# Tuning a nanobody against RNA polymerase subunit omega

The surface this nanobody covers on the omega subunit of DNA-directed RNA polymerase from *Desulforapulum autotrophicum* includes a helix face, a short strand, a loop with several hydrophobic residues and a lysine-rich tail.

Target sequence: MARVTIEDCLKNVPSRFALVHMAALRVRQLREGADLLIKPSKNEDAVIALREIAANRIVLKNKSDKKG

Starting nanobody: EVQLVESGGGLVQPGGSLRLSCAASGRPLSTYDMAWFRQAPGQEREFVAGISGGSDNTLYADSVRGRFTNSRDNSKNTLYLQMNSLRAEDTAVYYCAAVPPTPDLFTLSVYGYQYWGQGTLVTVSS

A model of the two together, with the target as the first chain:
Amino acid sequence: MARVTIEDCLKNVPSRFALVHMAALRVRQLREGADLLIKPSKNEDAVIALREIAANRIVLKNKSDKKG
Amino acid sequence: EVQLVESGGGLVQPGGSLRLSCAASGRPLSTYDMAWFRQAPGQEREFVAGISGGSDNTLYADSVRGRFTNSRDNSKNTLYLQMNSLRAEDTAVYYCAAVPPTPDLFTLSVYGYQYWGQGTLVTVSS
Repeated sequence: MARVTIEDCLKNVPSRFALVHMAALRVRQLREGADLLIKPSKNEDAVIALREIAANRIVLKNKSDKKG
Repeated sequence: EVQLVESGGGLVQPGGSLRLSCAASGRPLSTYDMAWFRQAPGQEREFVAGISGGSDNTLYADSVRGRFTNSRDNSKNTLYLQMNSLRAEDTAVYYCAAVPPTPDLFTLSVYGYQYWGQGTLVTVSS
């Protein structure tokens, strides 16, 4: 079974900084009891978050002043 | 409570167009994240297009970008999907989905959506 790599995640996010930011946000959600966005498994929240990002299950929302 | 009802599906030739509607009832969904998913026979339900609550920013699966347009009319509590340049591979049951938003993250996963319509069939065939 293939492991999740940083390169897999970077296919779906614009930068390493965005990856860290997304993972942190998602870990917080998981700690607060959010449902998983992938098949359930016994993994730490950080691993789950990275797997969700690599599987393209979440994206960052654009910030408020992007009108047009 | 919250109910979503899709309509507008049908049979269309390749290159044709259809507009799907998702009428929401029970409460205003203008702040909800909403999305269209589709499921072809024998396949898993896949993300097609999304629209974020509040800001109405849109996003699209690569397979439909440039051909499909997602929009929302909050006065009618209705989400639309305009589908142009339709192809045989677009044949599927299309589902509307909604979830209360979270800060900063939009989900593309079926597991992340709370409310679902019953679906509307789109068939693209010559």

Initially, the nanobody's CDR3 pairs its backbone with target R57, V59 and K61, while D33 in CDR1 forms a salt bridge with that same lysine. Numbering is sequential along each chain and follows no antibody scheme. All structures and effects here are computed predictions, with no experimental confirmation.

## L105F

Binder L105 rests against target L25, R26 and L60. Replacing it with phenylalanine is predicted to be neutral, so leucine stays. The ring also reaches target M22, Q29 and I58, but binder T102 loses its hydrogen bond to Q29, which may offset the gain.

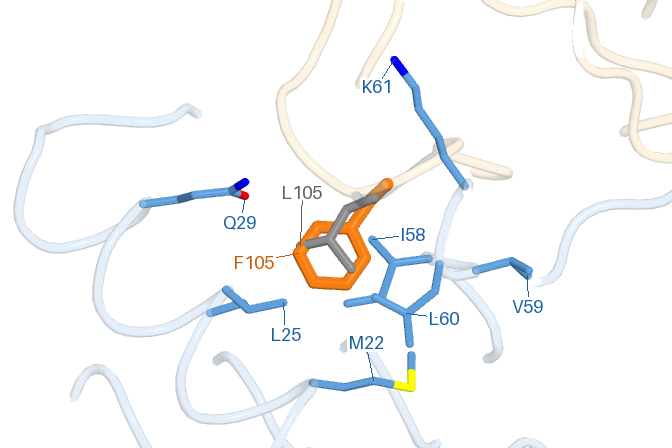
L105F, with the old side chain gray, the new one orange and target residues, including M22, L25 and L60, blue. In every panel, a dashed line is a polar contact in that particular model; the text goes by what most predictions agree on, which may be fewer bonds.

## D104G/T107V

Binder D104 touches target L25 and forms a salt bridge with K63; binder T107 meets target L37 and hydrogen-bonds to the R57 backbone. The mutant ranks about the same and is set aside. Glycine keeps only a backbone bond to target K61, while valine packs against L37 and I58, perhaps compensating for lost polar contacts.

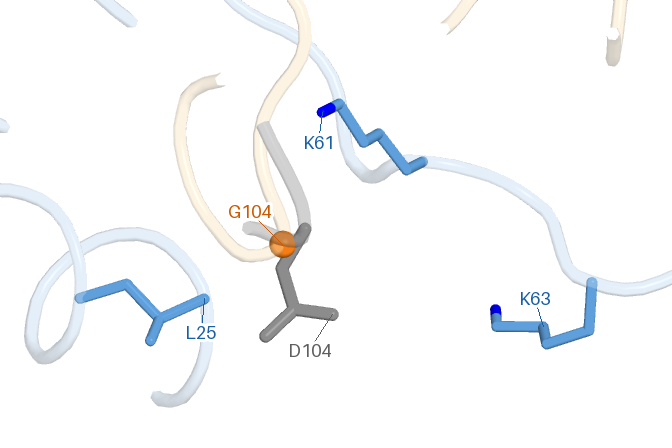
D104G beside target L25, K61 and K63.

## F106L/Y111H

Binder F106 pairs with the backbone of target V59 and leans on K61, while binder Y111 covers target L37 and I38. This pair of replacements ranks worse. No reliable binding pose emerges, so contacts cannot explain why.

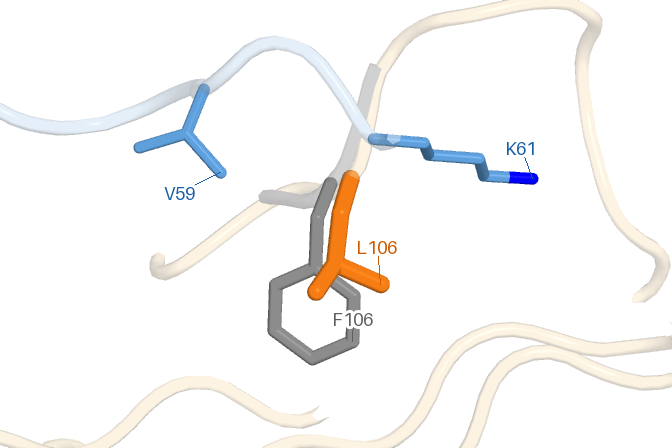
F106L with target V59 and K61.

## L59W

In CDR2, binder L59 only grazes target V59. Tryptophan is predicted to be beneficial and joins the best design so far. Its broad ring lies against target V59, K61 and S64, and binder N57 and T58 gain hydrogen bonds to the target backbone. Filling this space probably helps settle the tail against CDR2.

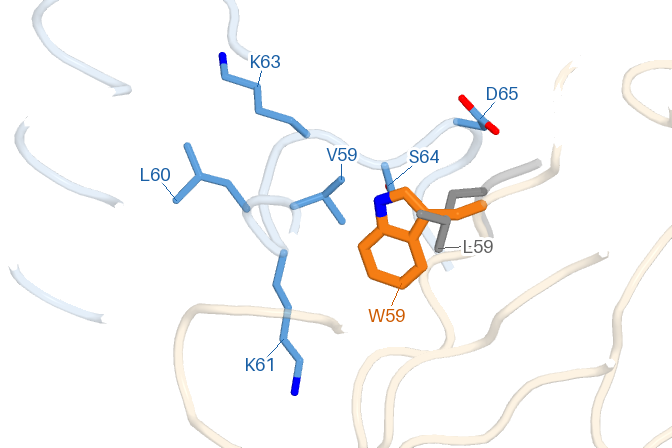
L59W among target V59, K61 and S64.

## T58Q/T107Y

Binder T58 now pairs with the backbone of target D65 and K66, and binder T107 still contacts target L37 and R57. The mutant ranks better, and both replacements carry forward.

Glutamine keeps the pairing and adds packing against target K66. Tyrosine gives up the bond to target R57 but spans L37 and I58 and hydrogen-bonds to Q29. The longer reach of either side chain could account for the gain.

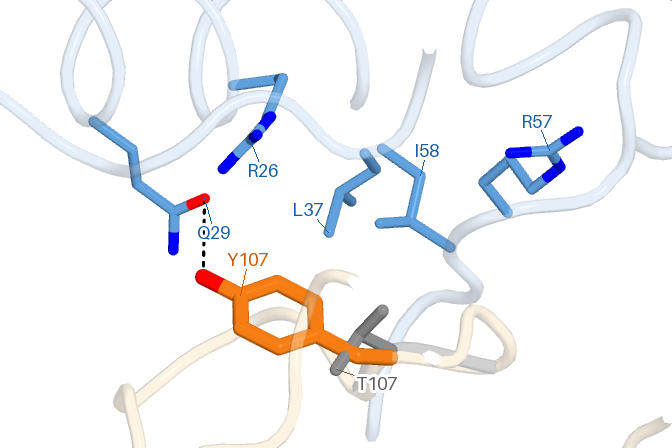
T107Y with target Q29, L37 and I58.

## D104G/L105F

Binder D104 contacts target L25 and K61, while binder L105 nestles among target M22, L25, R26 and L60. Together, the replacements are predicted to be strongly deleterious, although each appeared in an earlier neutral mutant. Phenylalanine reaches target Q29, which loses its hydrogen bonds to binder T102 and Y107. The ring may disturb an arrangement that now includes the tyrosine.

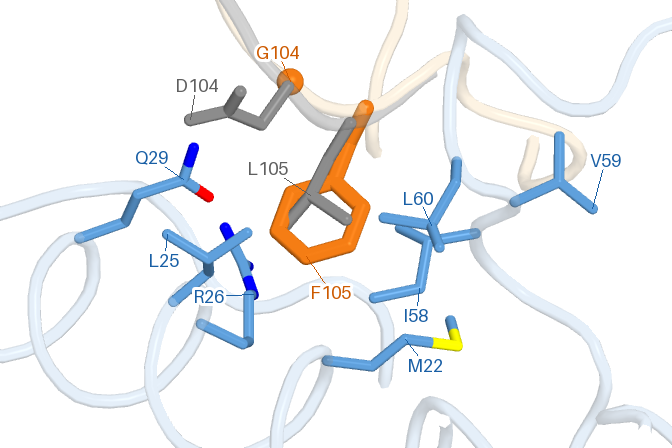
L105F and D104G near target L25, R26 and Q29.

## S52Y/D104G

Binder S52 makes slight contact with target K61, and binder D104 sits against target L25. This mutant ranks far worse. Tyrosine packs against target K61, but the L25 contact disappears and CDR2 loses hydrogen bonds to the tail. Crowding by the ring or extra flexibility from glycine could be responsible.

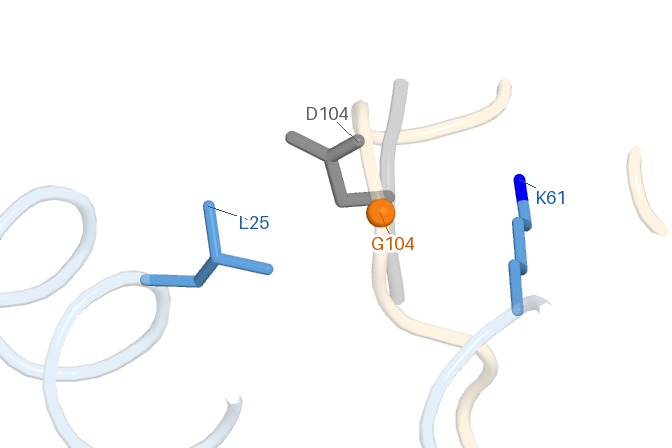
D104G next to target L25 and K61.

## S55E/L105Y

Binder S55 shares a backbone hydrogen bond with target G68, and binder L105 lies between the target's helix and strand. The predicted effect is strongly deleterious. Tyrosine bonds to the backbone of target M22 and R26, yet binder T102 loses its bond to target Q29, and glutamate scarcely reaches G68. The added helix contacts apparently cannot repay these losses.

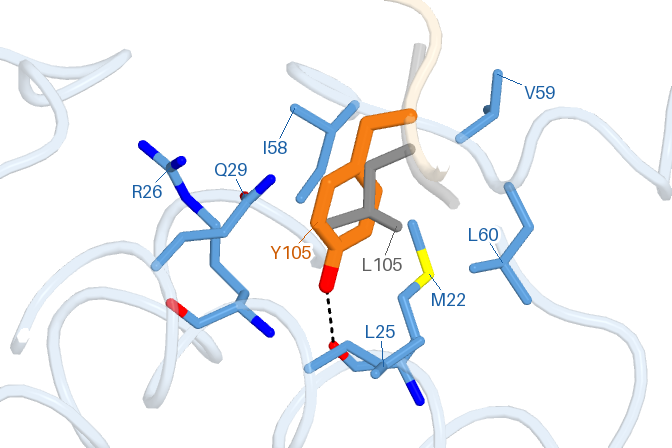
L105Y among target M22, R26 and Q29.

## D104Q/L108V

Binder D104 touches target L25, while binder L108 lies across target N56, R57 and V59. The mutant ranks worse. Both new residues preserve these contacts, and valine adds target I58. The cost may lie nearby, where binder Y107 loses its bond to target Q29 and binder S109 lets go of target L37.

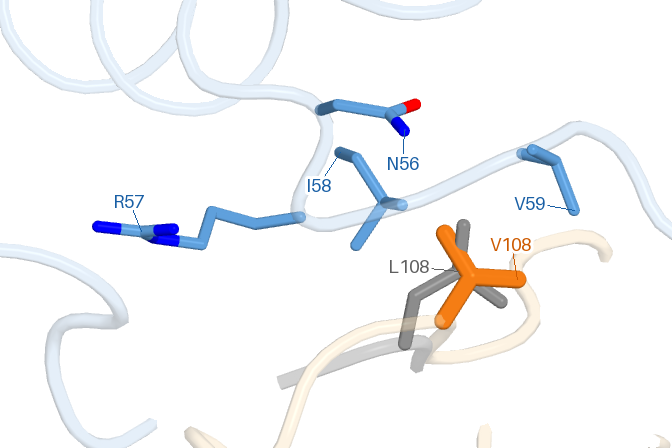
L108V along target N56, R57, I58 and V59.

## N57Q/G112Y

Binder N57 hydrogen-bonds to the backbone of target K61 and G68; binder G112 just brushes target L37. Replacing both is predicted to be strongly deleterious. The resulting pose is too uncertain to reveal a cause.

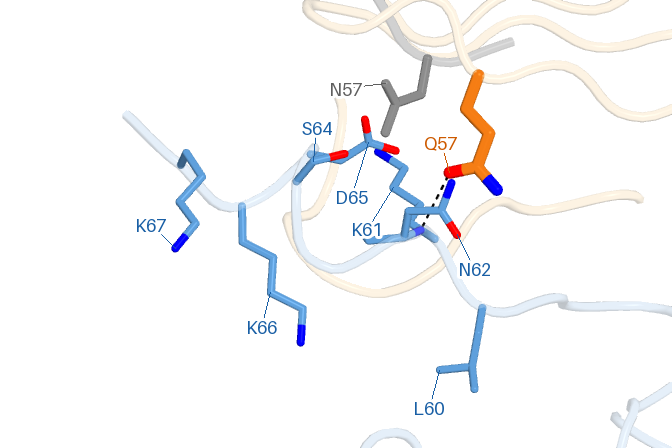
N57Q near target K61, S64 and K67.

## Q58D/L105I

Binder Q58 pairs with the backbone of target D65 and K66, and binder L105 bridges the target helix and L60. This mutant ranks far worse. Aspartate forms a salt bridge with target K66 but loses the pairing, while isoleucine trades target M22 and L60 for I58. A charge pair may be a poor substitute for backbone bonds, though isoleucine's different branching could also matter.

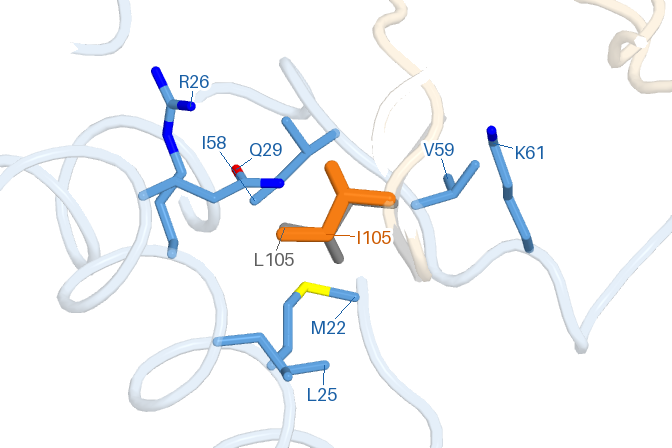
L105I with target L25, R26 and I58.

## S109N/Y111R

Binder S109 hydrogen-bonds to the backbone of target L37 and touches R57, while binder Y111 covers target L37 and I38. The pair is predicted to be beneficial, making this the best design so far.

Asparagine retains only the contact with target R57. Arginine stretches across target L36, L37 and I38, although its positive charge comes close to that of R57. Wider coverage of the loop may help, but the contacts do not clearly explain the gain.

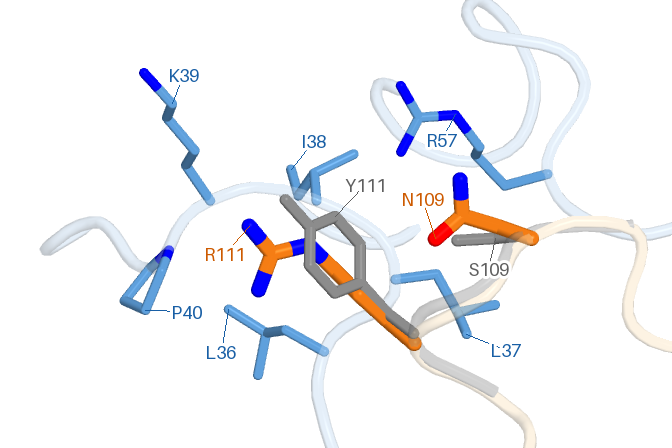
Y111R and S109N beside target L36, L37, I38 and R57.

## L105E/N109I

Binder L105 now contacts target L25, R26 and L60, and binder N109 touches target R57. The mutant ranks far worse and yields no dependable pose. Placing a carboxylate among leucines is plausibly costly, but its effect cannot be separated from the isoleucine's.

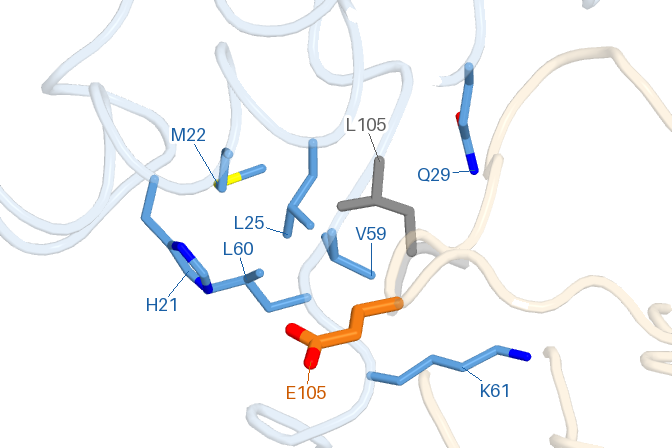
L105E laid onto the earlier design's pose, near target M22, L25 and L60.

## T102F

Binder T102 hydrogen-bonds to target Q29 and, through its backbone, to K61. Phenylalanine is predicted to be deleterious. The backbone bond survives, but the ring can only pack against Q29, suggesting that a small polar partner suits this amide better.

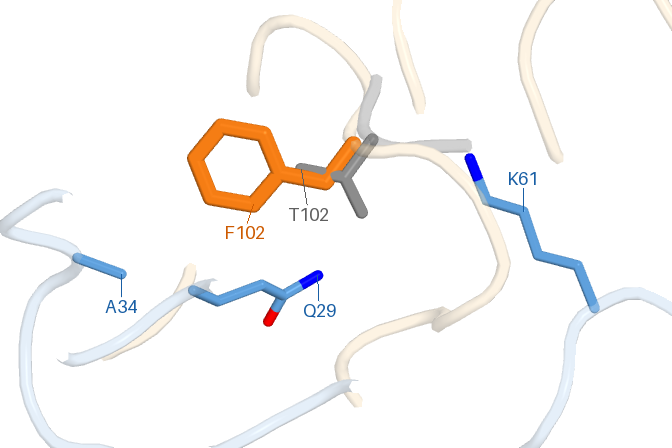
T102F with target Q29, A34 and K61.

## Y107I

Binder Y107 bonds to target Q29 and rests on L37 and I58. Isoleucine is predicted to be neutral, and tyrosine stays. Only the contact with target L37 remains, so the hydrogen bond seems dispensable when a sizeable hydrophobic residue fills the position.

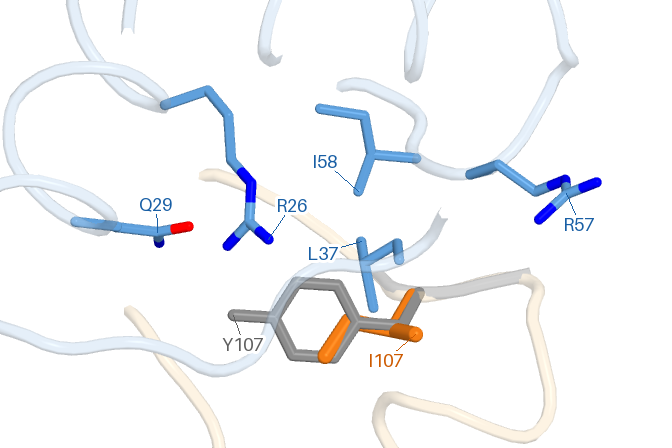
Y107I near target Q29, L37 and I58.

## Q58T/Y107T

Binder Q58 holds target D65 and K66, while binder Y107 spans target Q29, L37 and I58. Restoring both starting threonines ranks far worse. Position 58 loses target K66, and position 107 returns to touching target L37 and bonding to R57. Since isoleucine is tolerated at 107, the loss may reflect a looser tail, threonine's smaller nonpolar surface, or both.

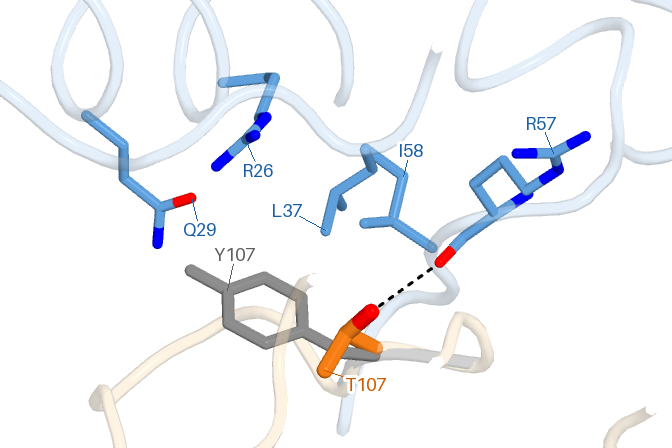
Y107T with target Q29, L37 and R57.

## Y107Q/L108Q

Binder Y107 and L108 flank the target strand, touching its I58 and V59, respectively. Two glutamines are predicted to be strongly deleterious. The first contacts only target L37; the second keeps V59 and the R57 backbone bond and gains a hydrogen bond to the N56 backbone. That gain probably cannot make up for reduced hydrophobic packing.

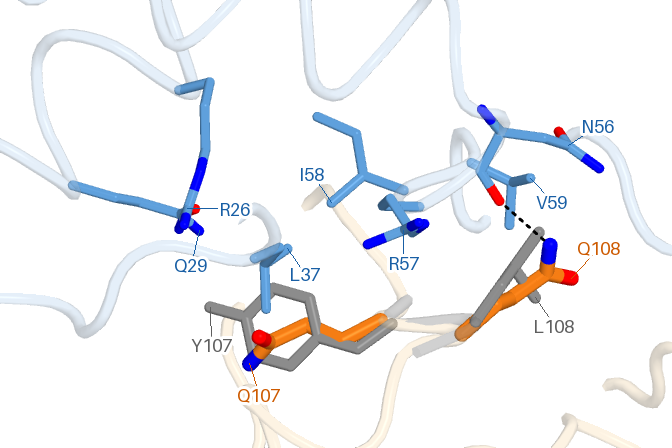
L108Q and Y107Q among target L37, N56, I58 and V59.

## The final design: T58Q/L59W/T107Y/S109N/Y111R

The overall best design is the one reached with S109N/Y111R. It ranks far better than the start, and its interface is confidently predicted.

Final sequence: EVQLVESGGGLVQPGGSLRLSCAASGRPLSTYDMAWFRQAPGQEREFVAGISGGSDNQWYADSVRGRFTNSRDNSKNTLYLQMNSLRAEDTAVYYCAAVPPTPDLFYLNVRGYQYWGQGTLVTVSS

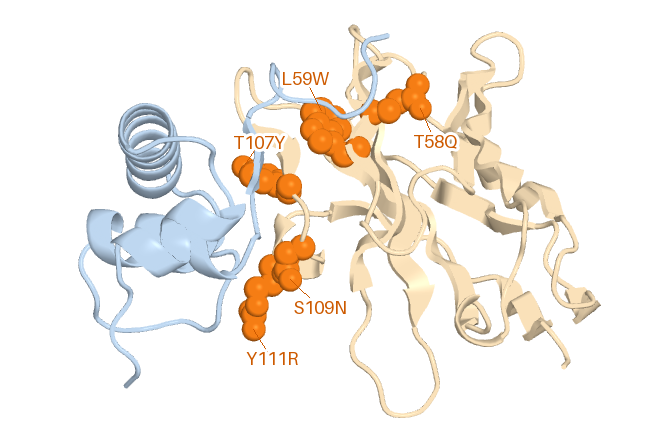
The final complex, with the target pale blue, the binder pale orange and side chains that differ from the start as orange spheres.

## What this target wants

The predictions favor backbone pairing along the target's strand and tail, through binder positions 104, 106 and 108 in CDR3 and 58 in CDR2. Tryptophan at binder 59, covering target V59, K61 and S64, is the only gain traced to a single replacement. Binder Q58 with Y107, and N109 with R111, are supported as pairs.

Within CDR3, the predictions favor a small hydrogen-bonding residue at 102, leucines at 105 and 108, and substantial nonpolar surface at 107, where isoleucine also serves. Binder N57, D104 and F106 are worth retaining, although the evidence comes from double mutants.

They argue against a bulky ring at binder 102, charge at 105, glutamines at both 107 and 108, and changes that loosen CDR2 from the tail. Rings at 105 add contacts without improving any mutant's rank, a reminder to weigh each new contact against the hydrogen bonds it may displace.